# Antibody replacements against an Asgard nicotinamide-nucleotide adenylyltransferase

One aspartate stood out on this target, a nicotinamide-nucleotide adenylyltransferase from the Asgard archaea. Set near the end of a helix, it drew polar contacts from both chains of the starting antibody Fv. All structures and outcomes here were computed with a structural model, so they are plausible predictions that no measurement has confirmed.

Target: MRAMMVGRFQPFHMGHLSAVKYILNEVDELILIIAASQQSHQPTNPFTAGERYDMIHYSLVDELGDISRIIIIPANDIRDNGLWVSHLVRLVPKFDVVYTNNPLTKYLFEQGGKKVRTPPLYERKEYSAAHVRDLIRKGDDSWHELVPQAVIKIIKEIKGENRLKIINATDEVYVPKKLQKS

Starting antibody: VH: EVQLVQSGAEVKKPGASVKVSCKASGYTFTSLQIHWVRQAPGQGLEWIGGINPLHGNTKYRQKFQGRVTMTADTSTSTVYMELSSLRSEDTAVYYCARVRYDEKRRMLLQSFDVWGQGTLVTVSS VL: DVQVTQSPSSLSASVGDRVTITCRSSQSSKINPFLFQISWYLHKPGKAPQLLIYEFSNRFSGVPDRFSGSGSGTDFTLTISSLQPEDFATYYCMQSFFRTATFGQGTKVEIK

Predicted starting complex, target first:
């Protein structure tokens, strides 16, 4: 049985890792789709698909050892959610089941005739990419406890803490006052 | 036969550094993490940190952050632990230990199945 | 940091006795039972520690069936159903989370 899990992984964190371990205990193979692979250097998408690939790859090597059961595939987003399932199905190897906690993702894949499973959420509040990014922007090193060691190493190597500060400052300057009030 | 063989006992003065080696054999060296655990006289086991020899990535207990360095030499299948700014409370037997791989789950399980023989480090003035 | 507390710190027992050692972690296994692990070790003076139980309740290869592990959440136990002469040693639980580990303070099992 081959599963699929999709996420932006901006960045990969402990919640993602726990889901991967859970899924691999139920299935033989797992496709990890890096969604929005075309997006980077933006407030909610600061890291490139290549950087996210390395974060995932080295984290899984560290935590699993043998990653031969895992296939990592970057995929571009498309604007039409009604075509999103067929878009992904055309880009990746055949899979039997989708794992997701996202209600829209579940609905779209079920409408596309795919089986969907919902993995358990472990301490979901602490493990979110948005929370990790917020701590990084604040200079609060407690984000180190929310992500695998390989993610910390890569973010430091690419100077990602500074990248997030520059992106945030640049976008704030660009927003007109009138739009900020709506 | 899987083995971890450590370097011999060391005597050091306060403020010095010590570097303990752990040579692995009988398995693929880069496939499994090696961790370090110590026991001071009259005390229990204390985890120090670990290293993945494949990439050299490390994780240290916060207490040792800044004083400990772990490295791996894949050409000799050897891990090193260096502890600096030694104090008398660093007197202990130091063990290296290998993380277990579970063939049924095809995953690393964070438990230590193979241990080195131990290295006594004595810090005295 | 995670705190791991064993109880009792020591006990005296006779050959044939049932022995129970408890381990309490300040971090719950509800976090993730695939990332949060409990293992048990036996340690005799002058020898390296030996793995007894991994992943809460699984006996390591070659460990006699008189050893069993159980528990969930924050509370875990090691049970020796009928103590043997070779079982007089110090026992440690170890809680791990990802690449980190914390040992309990140990439980010394002595002959009565």

Numbering runs sequentially along each chain. The aspartate, target D62, formed hydrogen bonds with heavy-chain Q33, N52 and N57 and a salt bridge with light-chain R99. CDR-H3 reached from target K21 and N25 across to L64 and R69, while CDR-L1 lay along the helix carrying target S18. Each variant was compared with the template, meaning the best design up to that point.

## Heavy-chain R106→Y

Heavy-chain R106→Y gave a predicted loss. This CDR-H3 arginine had rested against target R69, bringing two positive charges together. Tyrosine removed that pairing, but the variant could not be placed reliably on the target, so no contacts explained the loss.

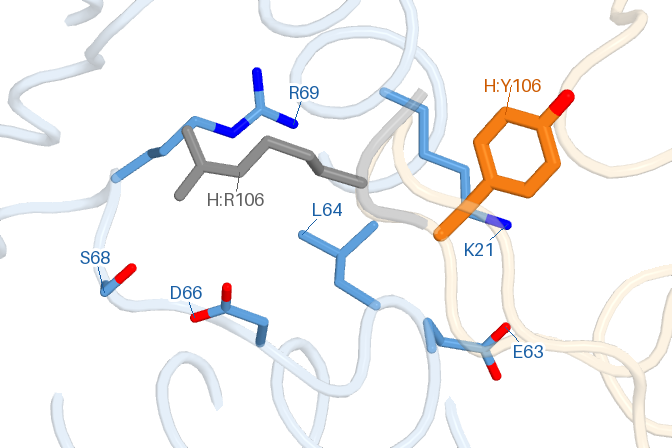
Heavy-chain R106→Y is laid onto the earlier design's pose, with the old side chain gray, the new one orange and target residues, including D66, S68 and R69, blue. Dashes in these pictures mark polar contacts in a single prediction; a bond that most other predictions lack is treated as absent in the text.

## Light-chain K30→V

In CDR-L1, K30→V was predicted to be tolerated. Lysine had no consistent partner, and valine only grazed target Y122. The position probably contributed little, and the template kept lysine.

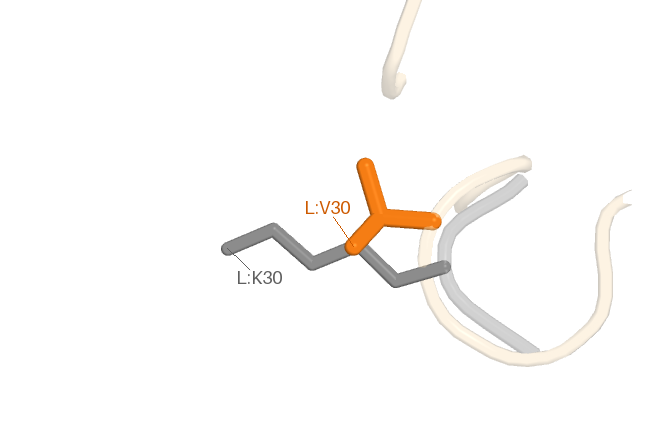
Light-chain K30→V is shown, with no target residue near enough to draw.

## Light-chain R99→Q

The R99→Q variant came out ahead in the prediction and became the template. In CDR-L3, a salt bridge to target D62 and packing against E63 gave way to a hydrogen bond with D62. A smaller, neutral donor may have fitted better beside an aspartate already surrounded by partners.

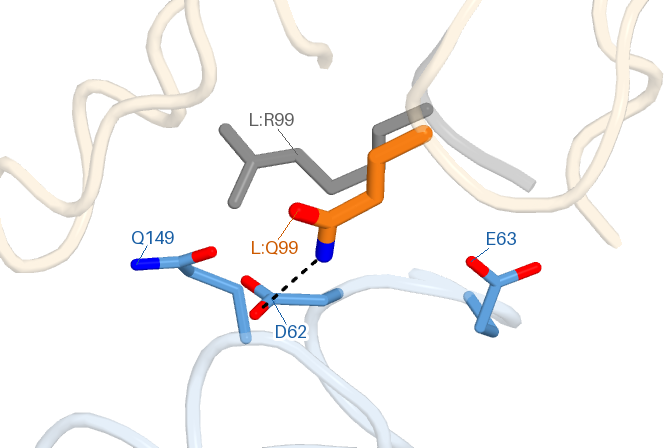
Light-chain R99→Q appears beside target D62, E63 and Q149.

## Heavy-chain M107→Q

The CDR-H3 replacement M107→Q was predicted to be damaging. Methionine had lain against target K21 and L64. Glutamine kept L64 and formed a hydrogen bond with target N25, but lost K21. An amide is costly to remove from water, and the new bond may not have repaid that cost.

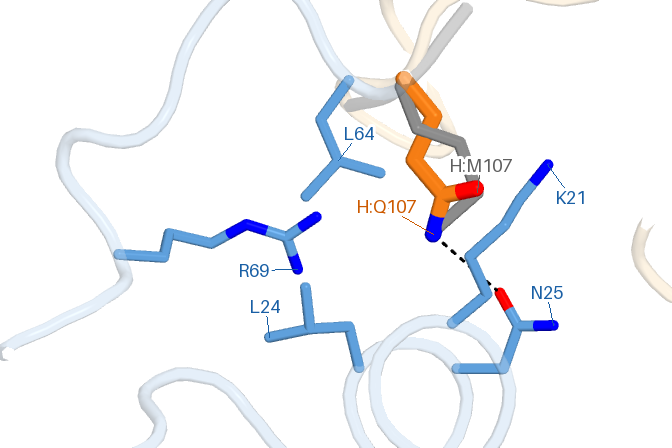
Target K21, L24, N25 and L64 are drawn around heavy-chain M107→Q.

## Heavy-chain R105→S

A large predicted loss followed R105→S in CDR-H3. Arginine had made a hydrogen bond to target N25 and a backbone hydrogen bond with target R69. The serine variant had no dependable placement, though so short a side chain would probably struggle to reach N25.

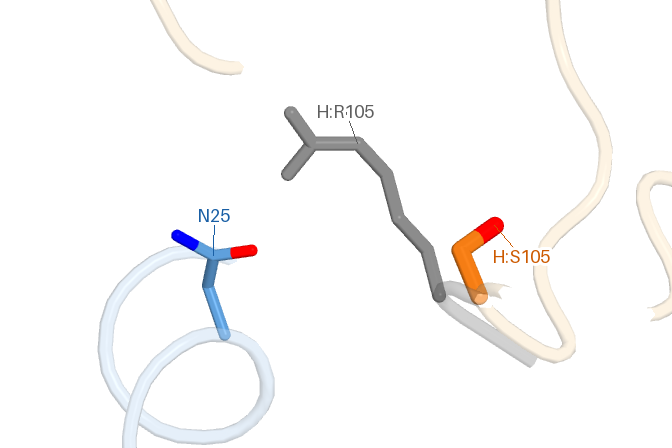
Heavy-chain R105→S is shown with target N25.

## Heavy-chain N57→Y

In CDR-H2, N57→Y left the prediction about level and was not kept. Asparagine had both touched and hydrogen-bonded to target K153, whereas tyrosine lay against target A150 and K153 without that bond. Light-chain L35 also lost contact with target S18. The ring's broader packing may have offset these losses.

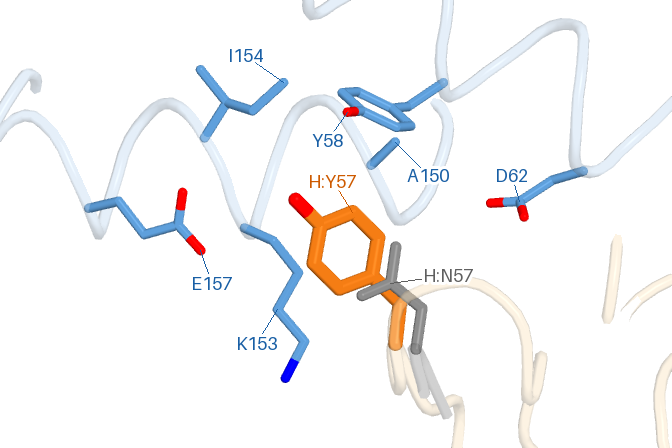
Heavy-chain N57→Y appears among target Y58, D62, A150 and K153.

## Heavy-chain R105→F

With R105→F, the variant came out behind in the prediction. Arginine's bonds to target N25 and R69 gave way to an uncertain binding arrangement. Neither small serine nor bulky phenylalanine could stand in, suggesting that the position needed both reach and hydrogen bonding.

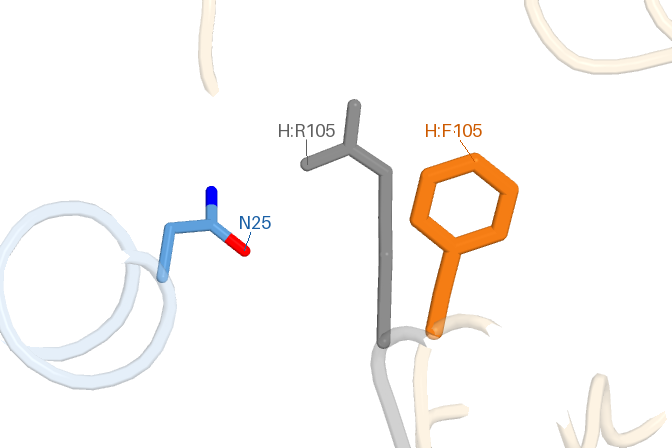
Target N25 is drawn beside heavy-chain R105→F.

## Light-chain F98→S

The CDR-L3 replacement F98→S brought a large predicted gain and was carried forward. Phenylalanine had packed against target M14 and L17, while serine formed a hydrogen bond with target E63. A small hydroxyl probably suited the neighbouring carboxylate better than a nonpolar ring did, even at the price of hydrophobic contact.

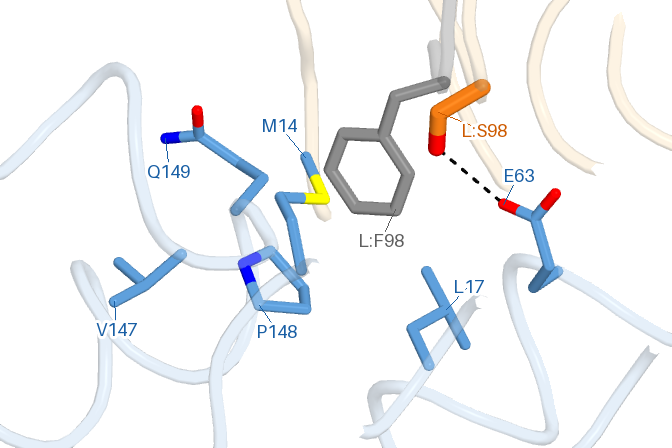
Light-chain F98→S is shown near target M14, L17, E63 and Q149.

## Heavy-chain H55→L

H55→L in CDR-H2 was predicted to be tolerated, and histidine stayed in the template. Histidine had touched target Y58 and hydrogen-bonded to D62, whereas leucine simply packed against Y58, V61 and D62.

Elsewhere, light-chain Q99 gained hydrogen bonds to target D62, and light-chain L35 reached target K21. Packing was lost at target K153, D66 and Y122. These exchanges apparently cancelled out.

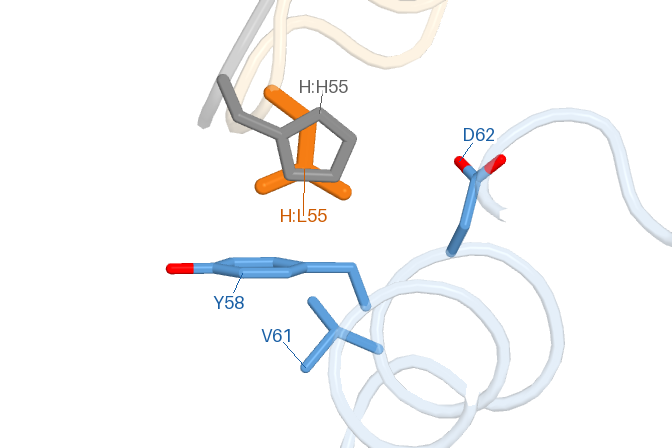
Heavy-chain H55→L appears with target Y58, V61 and D62.

## Heavy-chain L108→H

The L108→H variant fell behind in the prediction. Both residues held CDR-H3 to target L64 through a hydrogen bond between backbones, and both touched L64 and G65. Histidine, however, lacked leucine's contact with target E63, and heavy-chain Y101 came away from target D66. The flat, polar ring probably fitted this surface less well.

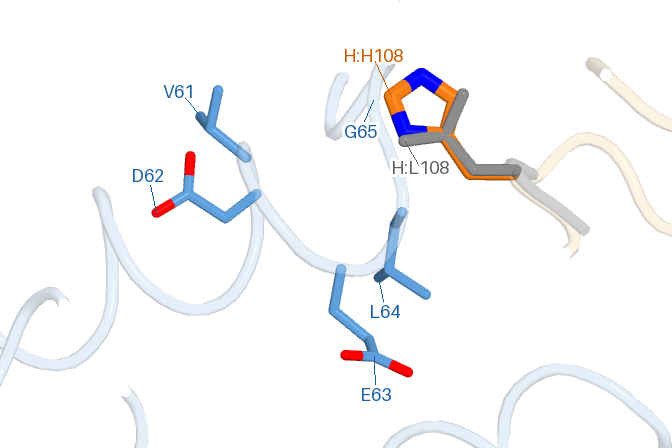
Heavy-chain L108→H is drawn with target E63, L64 and G65.

## Light-chain L35→F

L35→F in CDR-L1 made no appreciable predicted difference and was not adopted. Phenylalanine retained leucine's contacts with target M14, L17 and S18 and added K21 and E63. Heavy-chain H55 also gained a backbone hydrogen bond with target K153. There seemed to be room for a ring, but extra contacts did not make a better design.

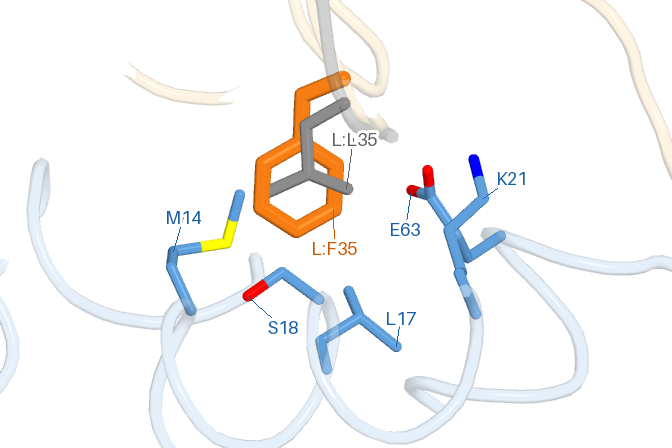
Light-chain L35→F appears among target M14, L17, S18, K21 and E63.

## Heavy-chain N52→R

The CDR-H2 replacement N52→R was predicted to be severely damaging. Asparagine had hydrogen-bonded to target D62, but arginine only brushed V61, D62 and G65. Heavy-chain H55 lost its own bond to D62, while heavy-chain N57 and light-chain F34 lost packing against target K153 and K21, respectively. Despite its complementary charge, arginine was probably too long for this close polar network.

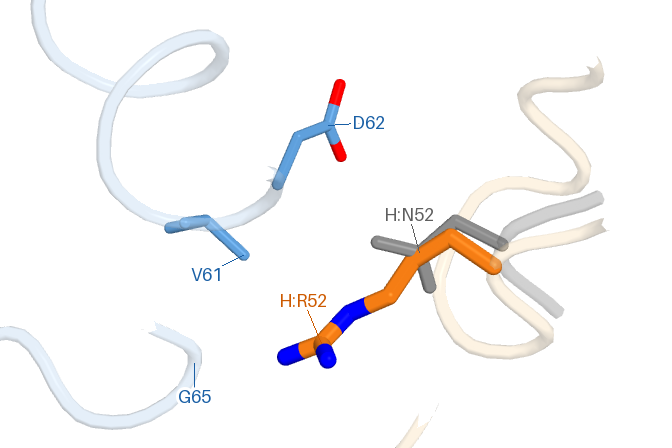
Heavy-chain N52→R is shown beside target V61, D62 and G65.

## Heavy-chain R106→W

R106→W produced a predicted loss. Tryptophan preserved packing against target R69 without the like-charge pairing. In the light chain, N32 and L35 gained contacts with target Y127 and E63, respectively, and F34 lost target K21. These changes did not clearly account for the result.

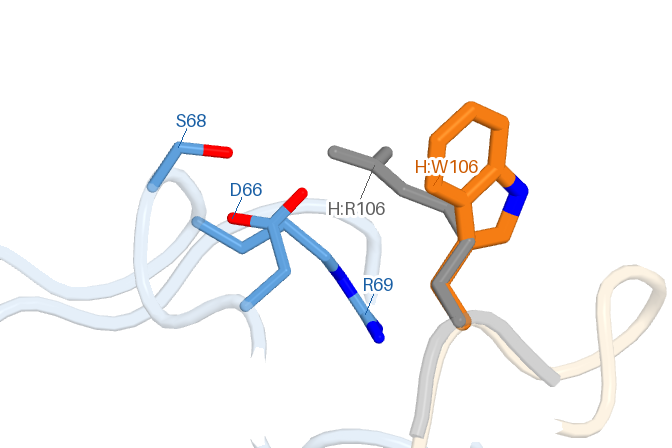
Target D66, S68 and R69 are drawn around heavy-chain R106→W.

## Heavy-chain R106→Y on the updated template

Repeated with light-chain Q99 and S98 in place, R106→Y again came out behind in the prediction. Where arginine had packed against target R69, tyrosine only skimmed L64, D66 and R69. Both aromatic replacements therefore did worse, perhaps because a flexible cation suited a loop that also carried the acidic target D66.

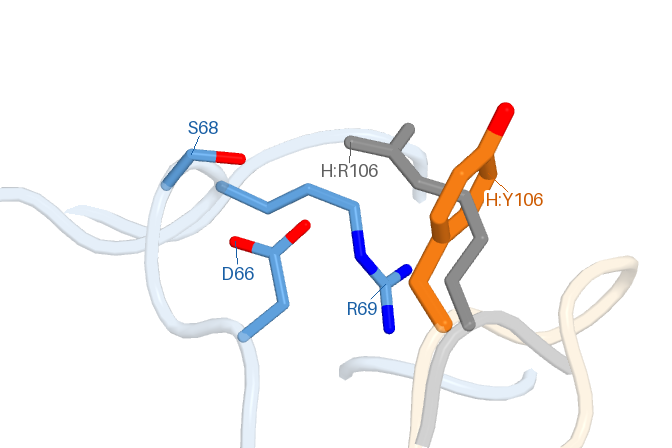
Heavy-chain R106→Y appears with target D66, S68 and R69.

## Light-chain P33→M

The prediction was essentially unchanged by P33→M in CDR-L1, so proline remained. Either residue rested against target Y122. Light-chain I31 gained packing with target E123, and light-chain S98 with target M14, without evident benefit.

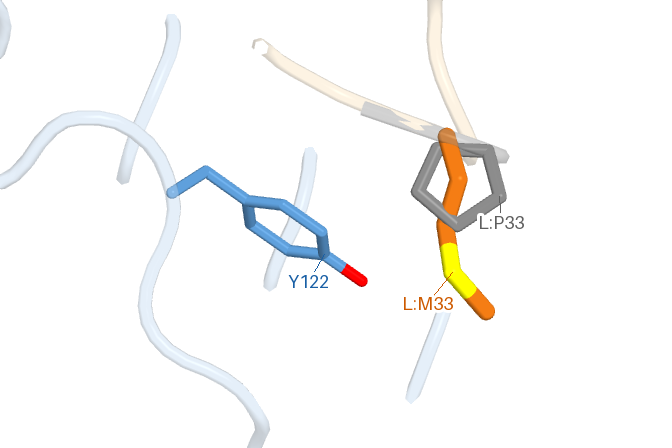
Light-chain P33→M is shown next to target Y122.

## Light-chain F34→P

F34→P was predicted to be advantageous and entered the template. Phenylalanine had contacted target K21, Y22 and Y122. Proline packed against S18 and Y122 and preserved the backbone hydrogen bond with K21. Because proline restricts backbone rotation, it may have steadied CDR-L1 in a shape that matched the helix.

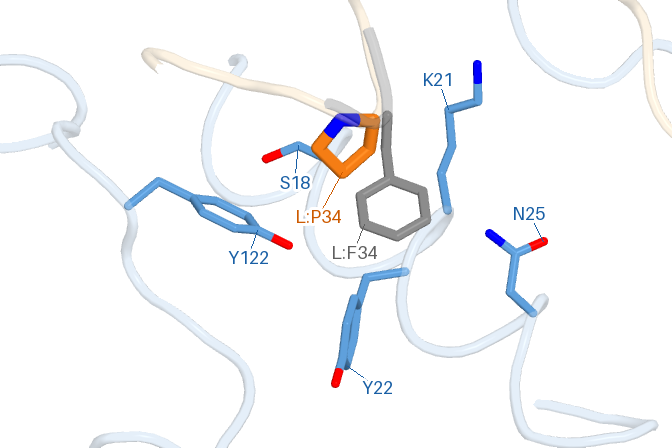
Light-chain F34→P is drawn with target S18, K21, Y22 and Y122.

## Light-chain I31→L

I31→L in CDR-L1 caused a large predicted loss. Isoleucine had made only glancing contact with target Y122, E123 and R124, whereas leucine settled against M14 and Y127. In the light chain, N32 lost its hydrogen bond to target S18, P33 left target Y122, and P34 no longer packed against S18.

New bonds did not compensate: light-chain P33 made a backbone hydrogen bond with target S18, and heavy-chain R106 formed a salt bridge with target D66 and a hydrogen bond with S68. Moving the side chain's branch point probably drew CDR-L1 into a less favorable arrangement.

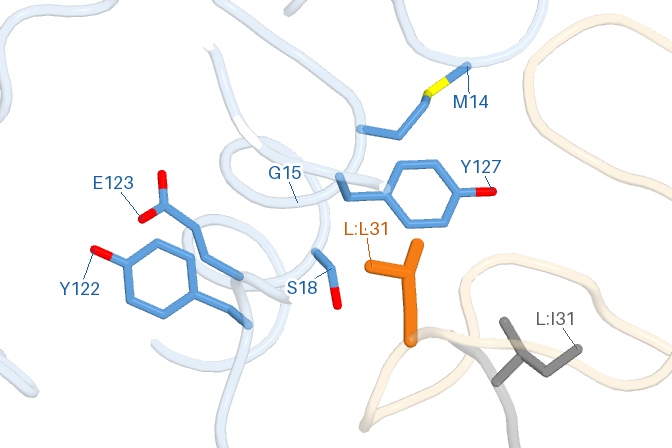
Light-chain I31→L appears among target M14, S18, Y122 and Y127.

## The resulting design

The best design carried three light-chain replacements, R99→Q, F98→S and F34→P. It came out far ahead of the starting antibody in the prediction, with a confidently modelled interface.

Final antibody: VH: EVQLVQSGAEVKKPGASVKVSCKASGYTFTSLQIHWVRQAPGQGLEWIGGINPLHGNTKYRQKFQGRVTMTADTSTSTVYMELSSLRSEDTAVYYCARVRYDEKRRMLLQSFDVWGQGTLVTVSS VL: DVQVTQSPSSLSASVGDRVTITCRSSQSSKINPPLFQISWYLHKPGKAPQLLIYEFSNRFSGVPDRFSGSGSGTDFTLTISSLQPEDFATYYCMQSFSQTATFGQGTKVEIK

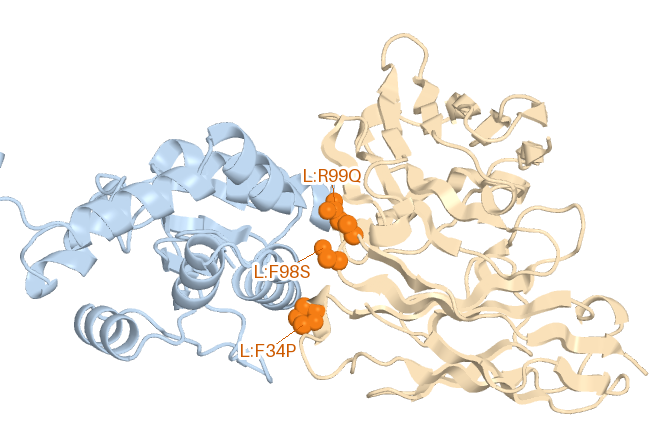
The whole final complex is shown with the target pale blue, the antibody pale orange and the side chains that differ from the start as orange spheres.

## What the predictions favored

Around target D62 and E63, the predictions favored neutral polar side chains. Heavy-chain Q33, N52 and H55 hydrogen-bonded to D62, although leucine could replace the histidine. Light-chain S98 bonded to E63, and light-chain Q99 ended up packed against D62. Arginine did worse at both heavy-chain 52 and light-chain 99, despite the acidic surface, and phenylalanine did much worse than serine at light-chain 98.

In CDR-H3, they favored arginine at heavy-chain 105, reaching target N25, and at 106, even beside target R69. Aromatic rings were disfavored at both positions, as was serine at 105. Heavy-chain M107 and L108 supplied nonpolar packing around target L64 that the polar replacements did not match.

In CDR-L1, the favored arrangement had proline at light-chain 34, N32 bonded to target S18, and a hydrophobic residue at 35 against target M14 and L17. Light-chain 30 and 33 accepted the replacements tried. The change to avoid was light-chain I31→L, where a residue with little direct contact appeared to support the fit of the whole loop.